Student: The target is an AbiEi antitoxin, a transcriptional regulator of a type IV toxin-antitoxin system from Coriobacteriia: MTKYEDIFDIAADNHGLITSVQAREAGITNNELVQYAKRGRVTKVGHGLYQLTQWIPEQNDAYAWAVMSVGPSAVLYGESVIAMLGLAPTNPTRTFVATPRRCRRALPESLKVEWVNGIEPGAIYDGIPCQSAYDAILACKGKMLPERLLTAAETARKQGFISKQEFRSLKKELEGADASKTAE

The starting minibinder is: SREFRRRMIKAYLKIQNELMKQGDPLWFETVMNIYKWAKKRGLEDDFLKYLSEHPKLAREFYRKAS

Here is the predicted structure of the unmutated complex.
Amino acid sequence: MTKYEDIFDIAADNHGLITSVQAREAGITNNELVQYAKRGRVTKVGHGLYQLTQWIPEQNDAYAWAVMSVGPSAVLYGESVIAMLGLAPTNPTRTFVATPRRCRRALPESLKVEWVNGIEPGAIYDGIPCQSAYDAILACKGKMLPERLLTAAETARKQGFISKQEFRSLKKELEGADASKTAE
Amino acid sequence: SREFRRRMIKAYLKIQNELMKQGDPLWFETVMNIYKWAKKRGLEDDFLKYLSEHPKLAREFYRKAS
């Protein structure tokens, strides 16, 4: 049995991705990962982040990569959740990720990282920790057009991401029925 | 999810079957890793079903697995 078997076992359930930390917890050193990369078994795709070289691209791989690039407590956030779940037409130029821990290393410019004290995943979609659809739509208030957010909320209800009660509450929040008045 | 894993088995084995026919040096190790991954997750039958439907891949795999 080879340590590559252990790498494959971890990565195959996770968009082909394994971190150096995950590898070390499985008894695989950083030097061994570098050697597997040199032999073409894995490909380095970020700081301490590797992907199986023969991984077949799947929908949402980029979101998984984004969250894992930030850290183990990171969650997909805001407009990127709307995009991932297909709730409304949107194509953000950066992938939005939130984390409860400050990330000290430089991260790719394609990521927009927010420090959010105490944030935890409200859902897991396709193995990717993310905000719930409800919270993601609210997080975009003042950042996306209200009509687009209402479309996202309706789609989320129709597809079962939120209940009818949650939709009614969300619609009230988005239409400005509360006393708070924040413009986009 | 179980459905994702079933799709993964079929998709990866289809590609490895083609790579085997082309003489790719990594096909056997990859198919063996898929087998071990599937077995660990209760999907051995899905793996074996694919092999039963693709006799050349099955023969080459069993030969190398000794």
């Amino acid at each position: 049995m080879t340590k590559y078997e252990d790498i494959f076992d971890i990565a195959a359930d996770n968009h082909g991705l394994i971190t150096s930390v995950q590898a070390r917890e499985a008894g695989i050193t950083n030097n061994e990962l570098v050697q597997y990369a040199k032999r073409g078994r894995v490909t380095k795709v970020g700081h301490g982040l590797y992907q199986l070289t023969q991984w077949i691209p799947e929908q949402n791989d980029a979101y998984a990569w984004a969250v894992m690039s930030v850290g183990p407590s990171a969650v997909l956030y805001g407009e990127s959740v709307i995009a991932m779940l297909g709730l409304a037409p949107t194509n953000p130029t950066r992938t939005f990720v939130a984390t409860p821990r400050r990330c000290r290393r430089a991260l790719p410019e394609s990521l927009k990282v927010e420090w959010v004290n105490g944030i935890e995943p409200g859902a897991i979609y396709d193995g990717i920790p993310c905000q719930s659809a409800y919270d993601a739509i609210l997080a975009c208030k003042g950042k996306m057009l209200p009509e687009r957010l209402l479309t996202a909320a309706e789609t989320a209800r129709k597809q079962g991401f939120i209940s009818k009660q949650e939709f009614r509450s969300l619609k009230k929040e988005l239409e400005g029925a509360d006393a708070s008045k924040t413009a986009e | 999810s179980r459905e994702f894993r079933r799709r993964m088995i079929k998709a990866y084995l289809k590609i490895q079957n083609e790579l085997m026919k082309q003489g790719d040096p990594l096909w056997f190790e990859t198919v063996m890793n898929i087998y071990k991954w599937a077995k660990k997750r209760g999907l051995e039958d899905d793996f074996l079903k694919y092999l039963s439907e693709h006799p050349k891949l099955a023969r080459e795999f069993y030969r190398k697995a000794s």

How does it sit?

Tutor: Its first helix lies against target A12, D13 and the loop from Q54 to E58. Its second covers target Y4, E5, F8 and D9 and reaches target R41. All structures and binding outcomes here are computed estimates, not measurements.

Student: What does T30->H do? Binder T30 only grazes target Q54.

Tutor: The mutant is predicted to bind worse than the start, which remains the running best. It has no reliable pose, so crowding by the larger ring is only a guess.

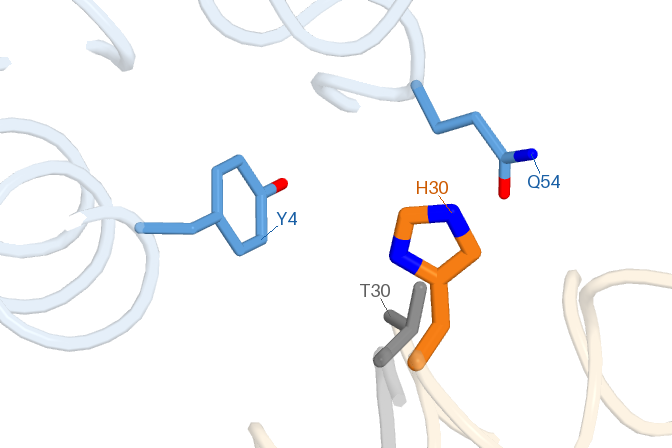
T30->H near target Y4 and Q54, with the old side chain gray, the new one orange and target residues blue. Dashes in these pictures mark polar contacts in a single prediction; the text goes by what most predictions agree on, which may be fewer bonds.

Student: And N33->Y + K40->F? N33 rests against target Y4, E5 and F8, and K40 forms a salt bridge with target D9.

Tutor: It scores below the start and is dropped. Its placement is uncertain. Tyrosine may be too bulky, or losing the lysine's charge may hurt, but the effects can't be separated.

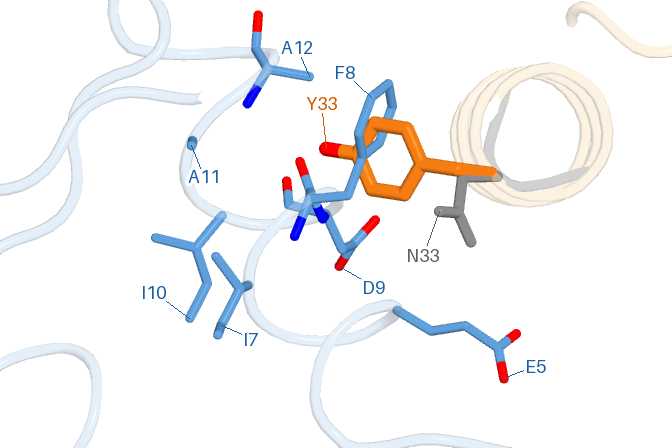
N33->Y laid onto the earlier design's pose, near target E5, F8, D9 and A12.

Student: What about F4->K + L26->Y? F4 lies against target E58, and L26 against target R41.

Tutor: This mutant is predicted to bind far better and becomes the running best. K4 forms salt bridges with target E58 and D126, while Y26 keeps the contact with target R41. Binder Y12 loses its hydrogen bond to target I56, and N33 its contact with target Y4. Lysine plausibly suits the acidic patch, and an aromatic ring can stack against arginine, but neither mutation earns the credit alone.

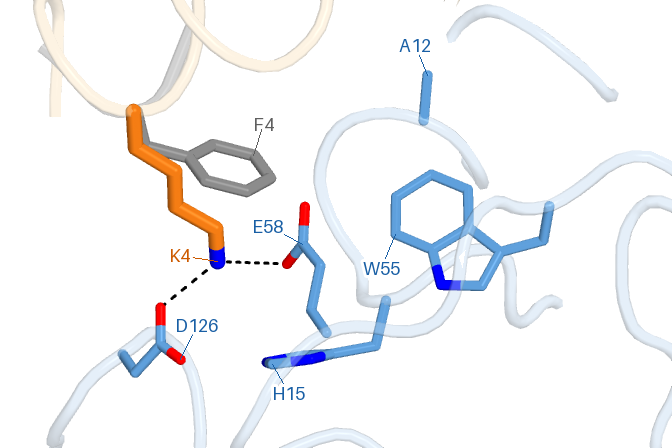
F4->K beside target H15, W55, E58 and D126.

Student: In the first helix, I15 touches target I56. How does I15->Q fare?

Tutor: It scores far above the running best and is carried forward. Q15 still touches I56 and adds a hydrogen bond to the target's Q54 backbone. Binder Y12 moves its hydrogen bond from that backbone to I56's, and N33 gains contact with target E5. Glutamine probably helps by satisfying a backbone group that isoleucine cannot.

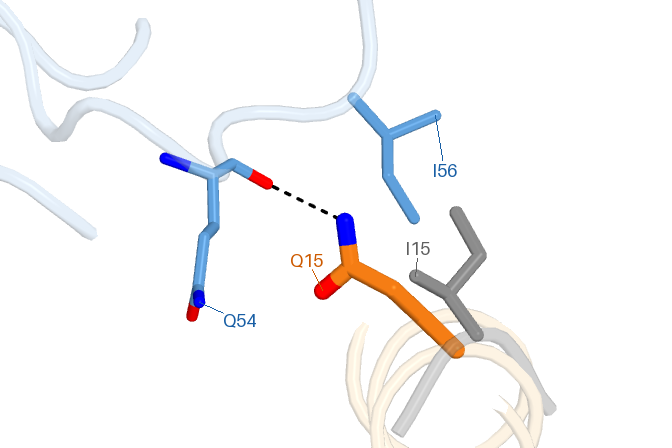
I15->Q beside target Q54 and I56.

Student: What about N33->A, with N33 now against target E5 and F8?

Tutor: Predicted binding is better, making this the running best. A33 nestles against target Y4, E5 and F8. Binder E29 gains contact with target Y4, and W37 a hydrogen bond to target D13. A small, helix-favoring residue may let the helices settle together.

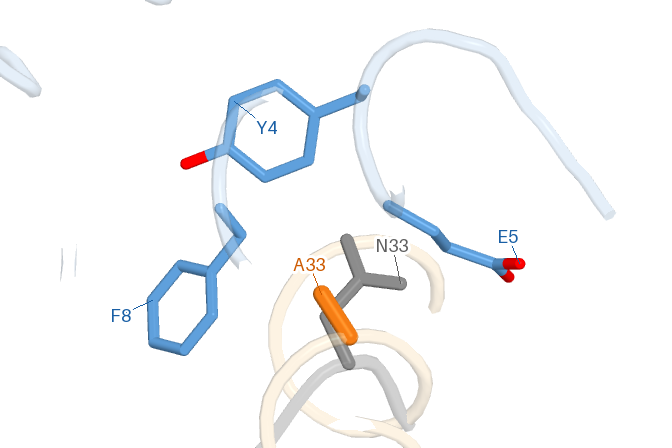
N33->A beside target Y4, E5 and F8.

Student: Y26 leans on target R41. What happens with Y26->K?

Tutor: It scores about the same, so Y26 stays. Lysine also lies along target R41, though near the like charge of target R39. The ring seems dispensable.

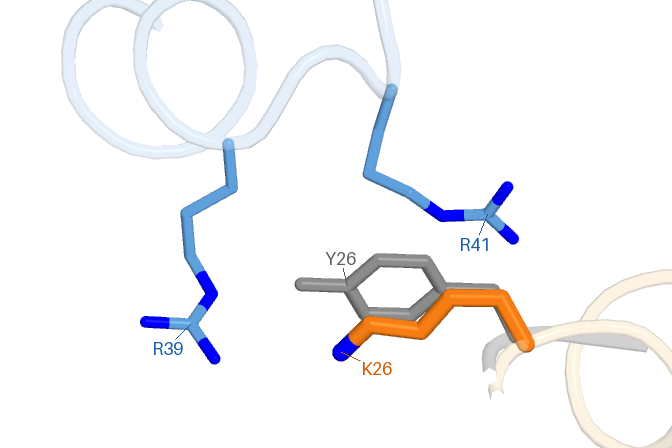
Y26->K beside target R39 and R41.

Student: And K4->H + T30->S? K4 pairs with target E58 and D126, and T30 now hydrogen-bonds to target R41.

Tutor: The prediction hardly moves, and neither is kept. H4 hydrogen-bonds to target E58, and S30 to target R41 and Q54. Serine probably fits because it preserves a small side chain with a hydroxyl.

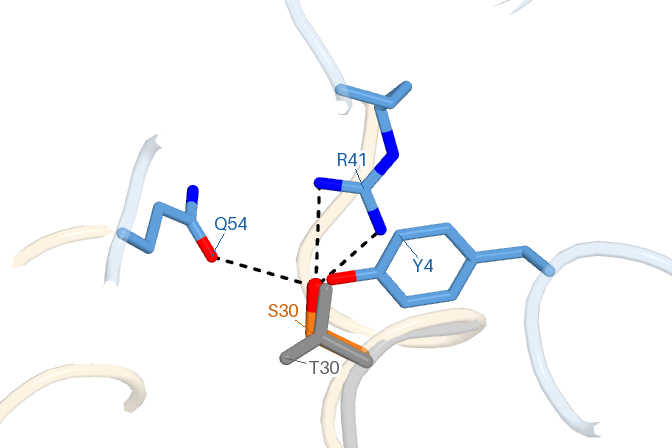
T30->S beside target Y4, R41 and Q54.

Student: What if K4->M removes the charge facing target E58 and D126?

Tutor: The mutant scores level with the running best, which stands. Methionine merely brushes D126, so the salt bridges appear unnecessary. The earlier gain may owe more to removing phenylalanine or to the change at binder position 26.

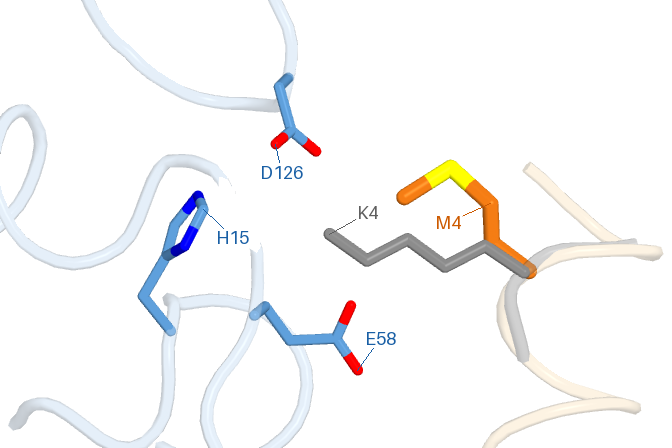
K4->M beside target H15, E58 and D126.

Student: Y12 sits against target W55 and I56 and bonds to the I56 backbone. What does Y12->F do?

Tutor: It is predicted to bind about as well, and Y12 is retained. Phenylalanine loses the hydrogen bond but touches target F8, W55 and I56, suggesting that the ring matters more than the hydroxyl.

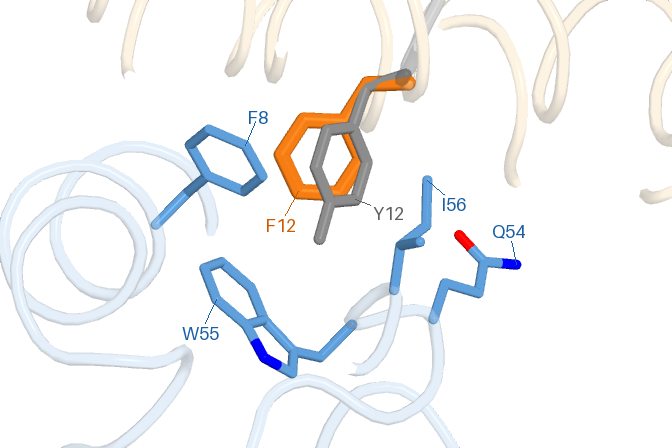
Y12->F beside target F8, Q54, W55 and I56.

Student: How about R5->K + L19->S? R5 forms a salt bridge with target D13, and L19 rests on target Q54.

Tutor: There is no clear predicted change, so neither carries forward. Both new side chains only skim those partners, and binder W37 loses its packing against D13. A new hydrogen bond from binder D24 to target Q54 may compensate.

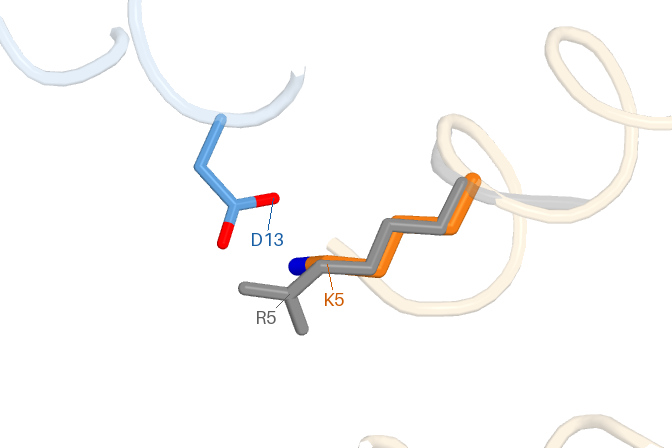
R5->K beside target D13.

Student: Q15 bonds to the target's Q54 backbone and touches I56. And Q15->K?

Tutor: The two score alike, and Q15 stays. Lysine keeps that backbone bond and lies against target Q54 and I56. This fits the idea that the position favors a long hydrogen-bond donor.

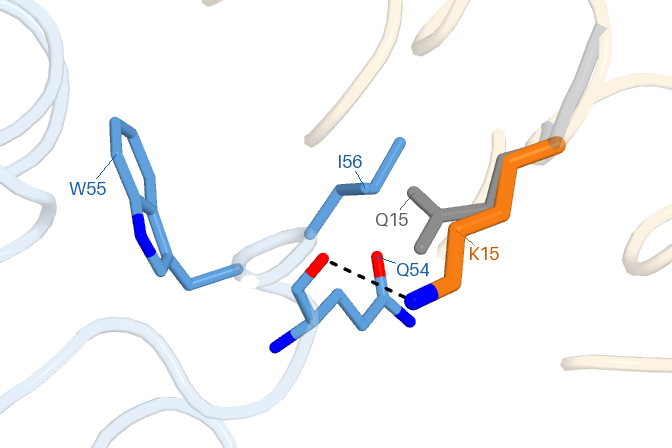
Q15->K beside target Q54, W55 and I56.

Student: What does K4->H do alone, replacing the lysine that pairs with target E58 and D126?

Tutor: It scores on a par with the running best and isn't adopted. Histidine trades the salt bridges for a hydrogen bond to E58, again suggesting a tolerant position.

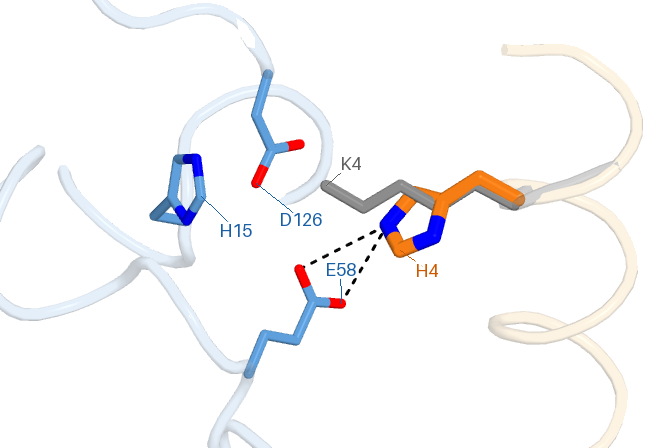
K4->H beside target H15, E58 and D126.

Student: And E29->A + W37->Y? E29 touches target Y4 and pairs with target R41. W37 covers target F8, D9, A12 and D13, hydrogen-bonding to D13.

Tutor: Predicted binding is much the same, so the running best holds. A29 scarcely reaches the old partners, and binder L19 loses contact with target Q54. Y37 gives up D9 but keeps tryptophan's other interactions, so another aromatic donor seems adequate, at least in this pairing.

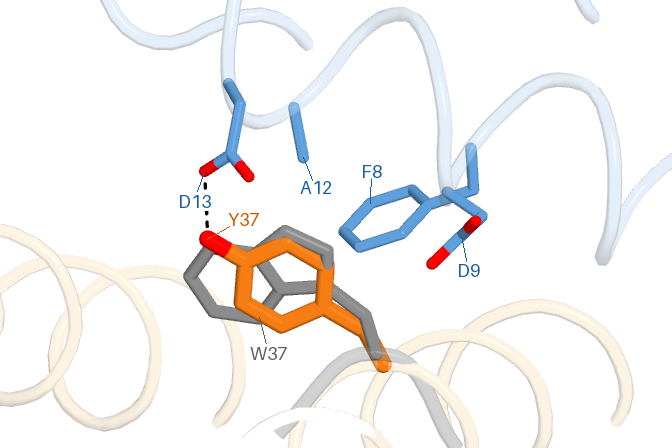
W37->Y beside target F8, D9, A12 and D13.

Student: M8 lies against target A12 and W55. What comes of M8->R?

Tutor: It scores neither clearly above nor below, and M8 remains. Arginine bonds to the target's A12 backbone and forms salt bridges with its D13 and E58, while binder W37 loses its bond to D13. The polar gains may simply offset that loss and the missing methionine packing.

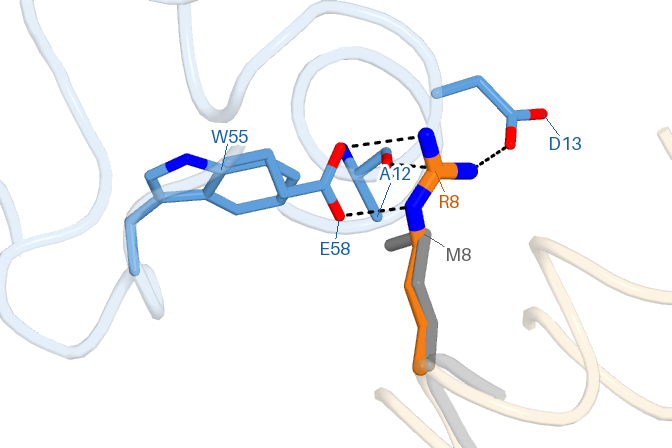
M8->R beside target A12, D13, W55 and E58.

Student: The binder's own R41 pairs with target D9 and D13 and bonds to the D9 backbone. What about R41->K?

Tutor: It is predicted to bind similarly, so arginine stays. Lysine retains only the D13 salt bridge, and binder W37 loses contact with D9. The contacts don't explain why these losses cost so little.

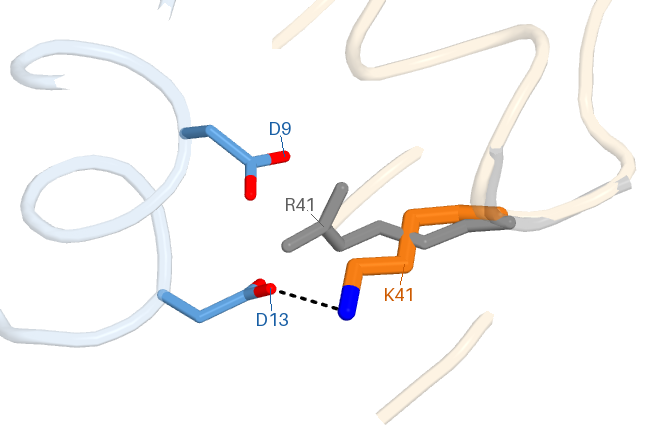
Binder R41->K beside target D9 and D13.

Student: Which design is best overall?

Tutor: The one carrying F4->K + I15->Q + L26->Y + N33->A. It has a confidently modelled interface and is predicted to bind far better than the start: SREKRRRMIKAYLKQQNELMKQGDPYWFETVMAIYKWAKKRGLEDDFLKYLSEHPKLAREFYRKAS

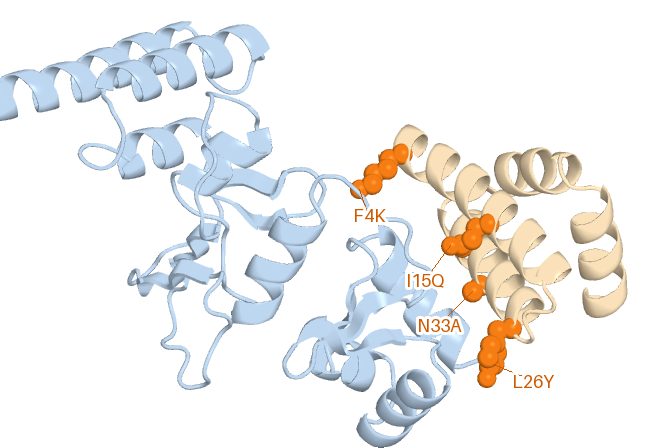
The final complex, with the target pale blue, the binder pale orange and side chains that differ from the start as orange spheres.

Student: So what does this target want from a binder?

Tutor: The predictions most clearly favor a long hydrogen-bond donor, glutamine or lysine, at binder position 15, reaching the target's Q54 backbone, and a small alanine at 33 against target Y4, E5 and F8. Aromatic rings at binder positions 12 and 37 cover target F8, A12, W55 and I56, though nonaromatic replacements are untested. Basic residues at binder 5, 36, 40 and 41 face target E5, D9 and D13, but some of those salt bridges appear expendable.

The predictions accept lysine, histidine or methionine at binder position 4, methionine or arginine at 8, tyrosine or lysine at 26, and a small hydroxyl side chain at 30. They disfavor a binder with H30, with Y33 and F40 together, or with the starting pair of F4 and L26.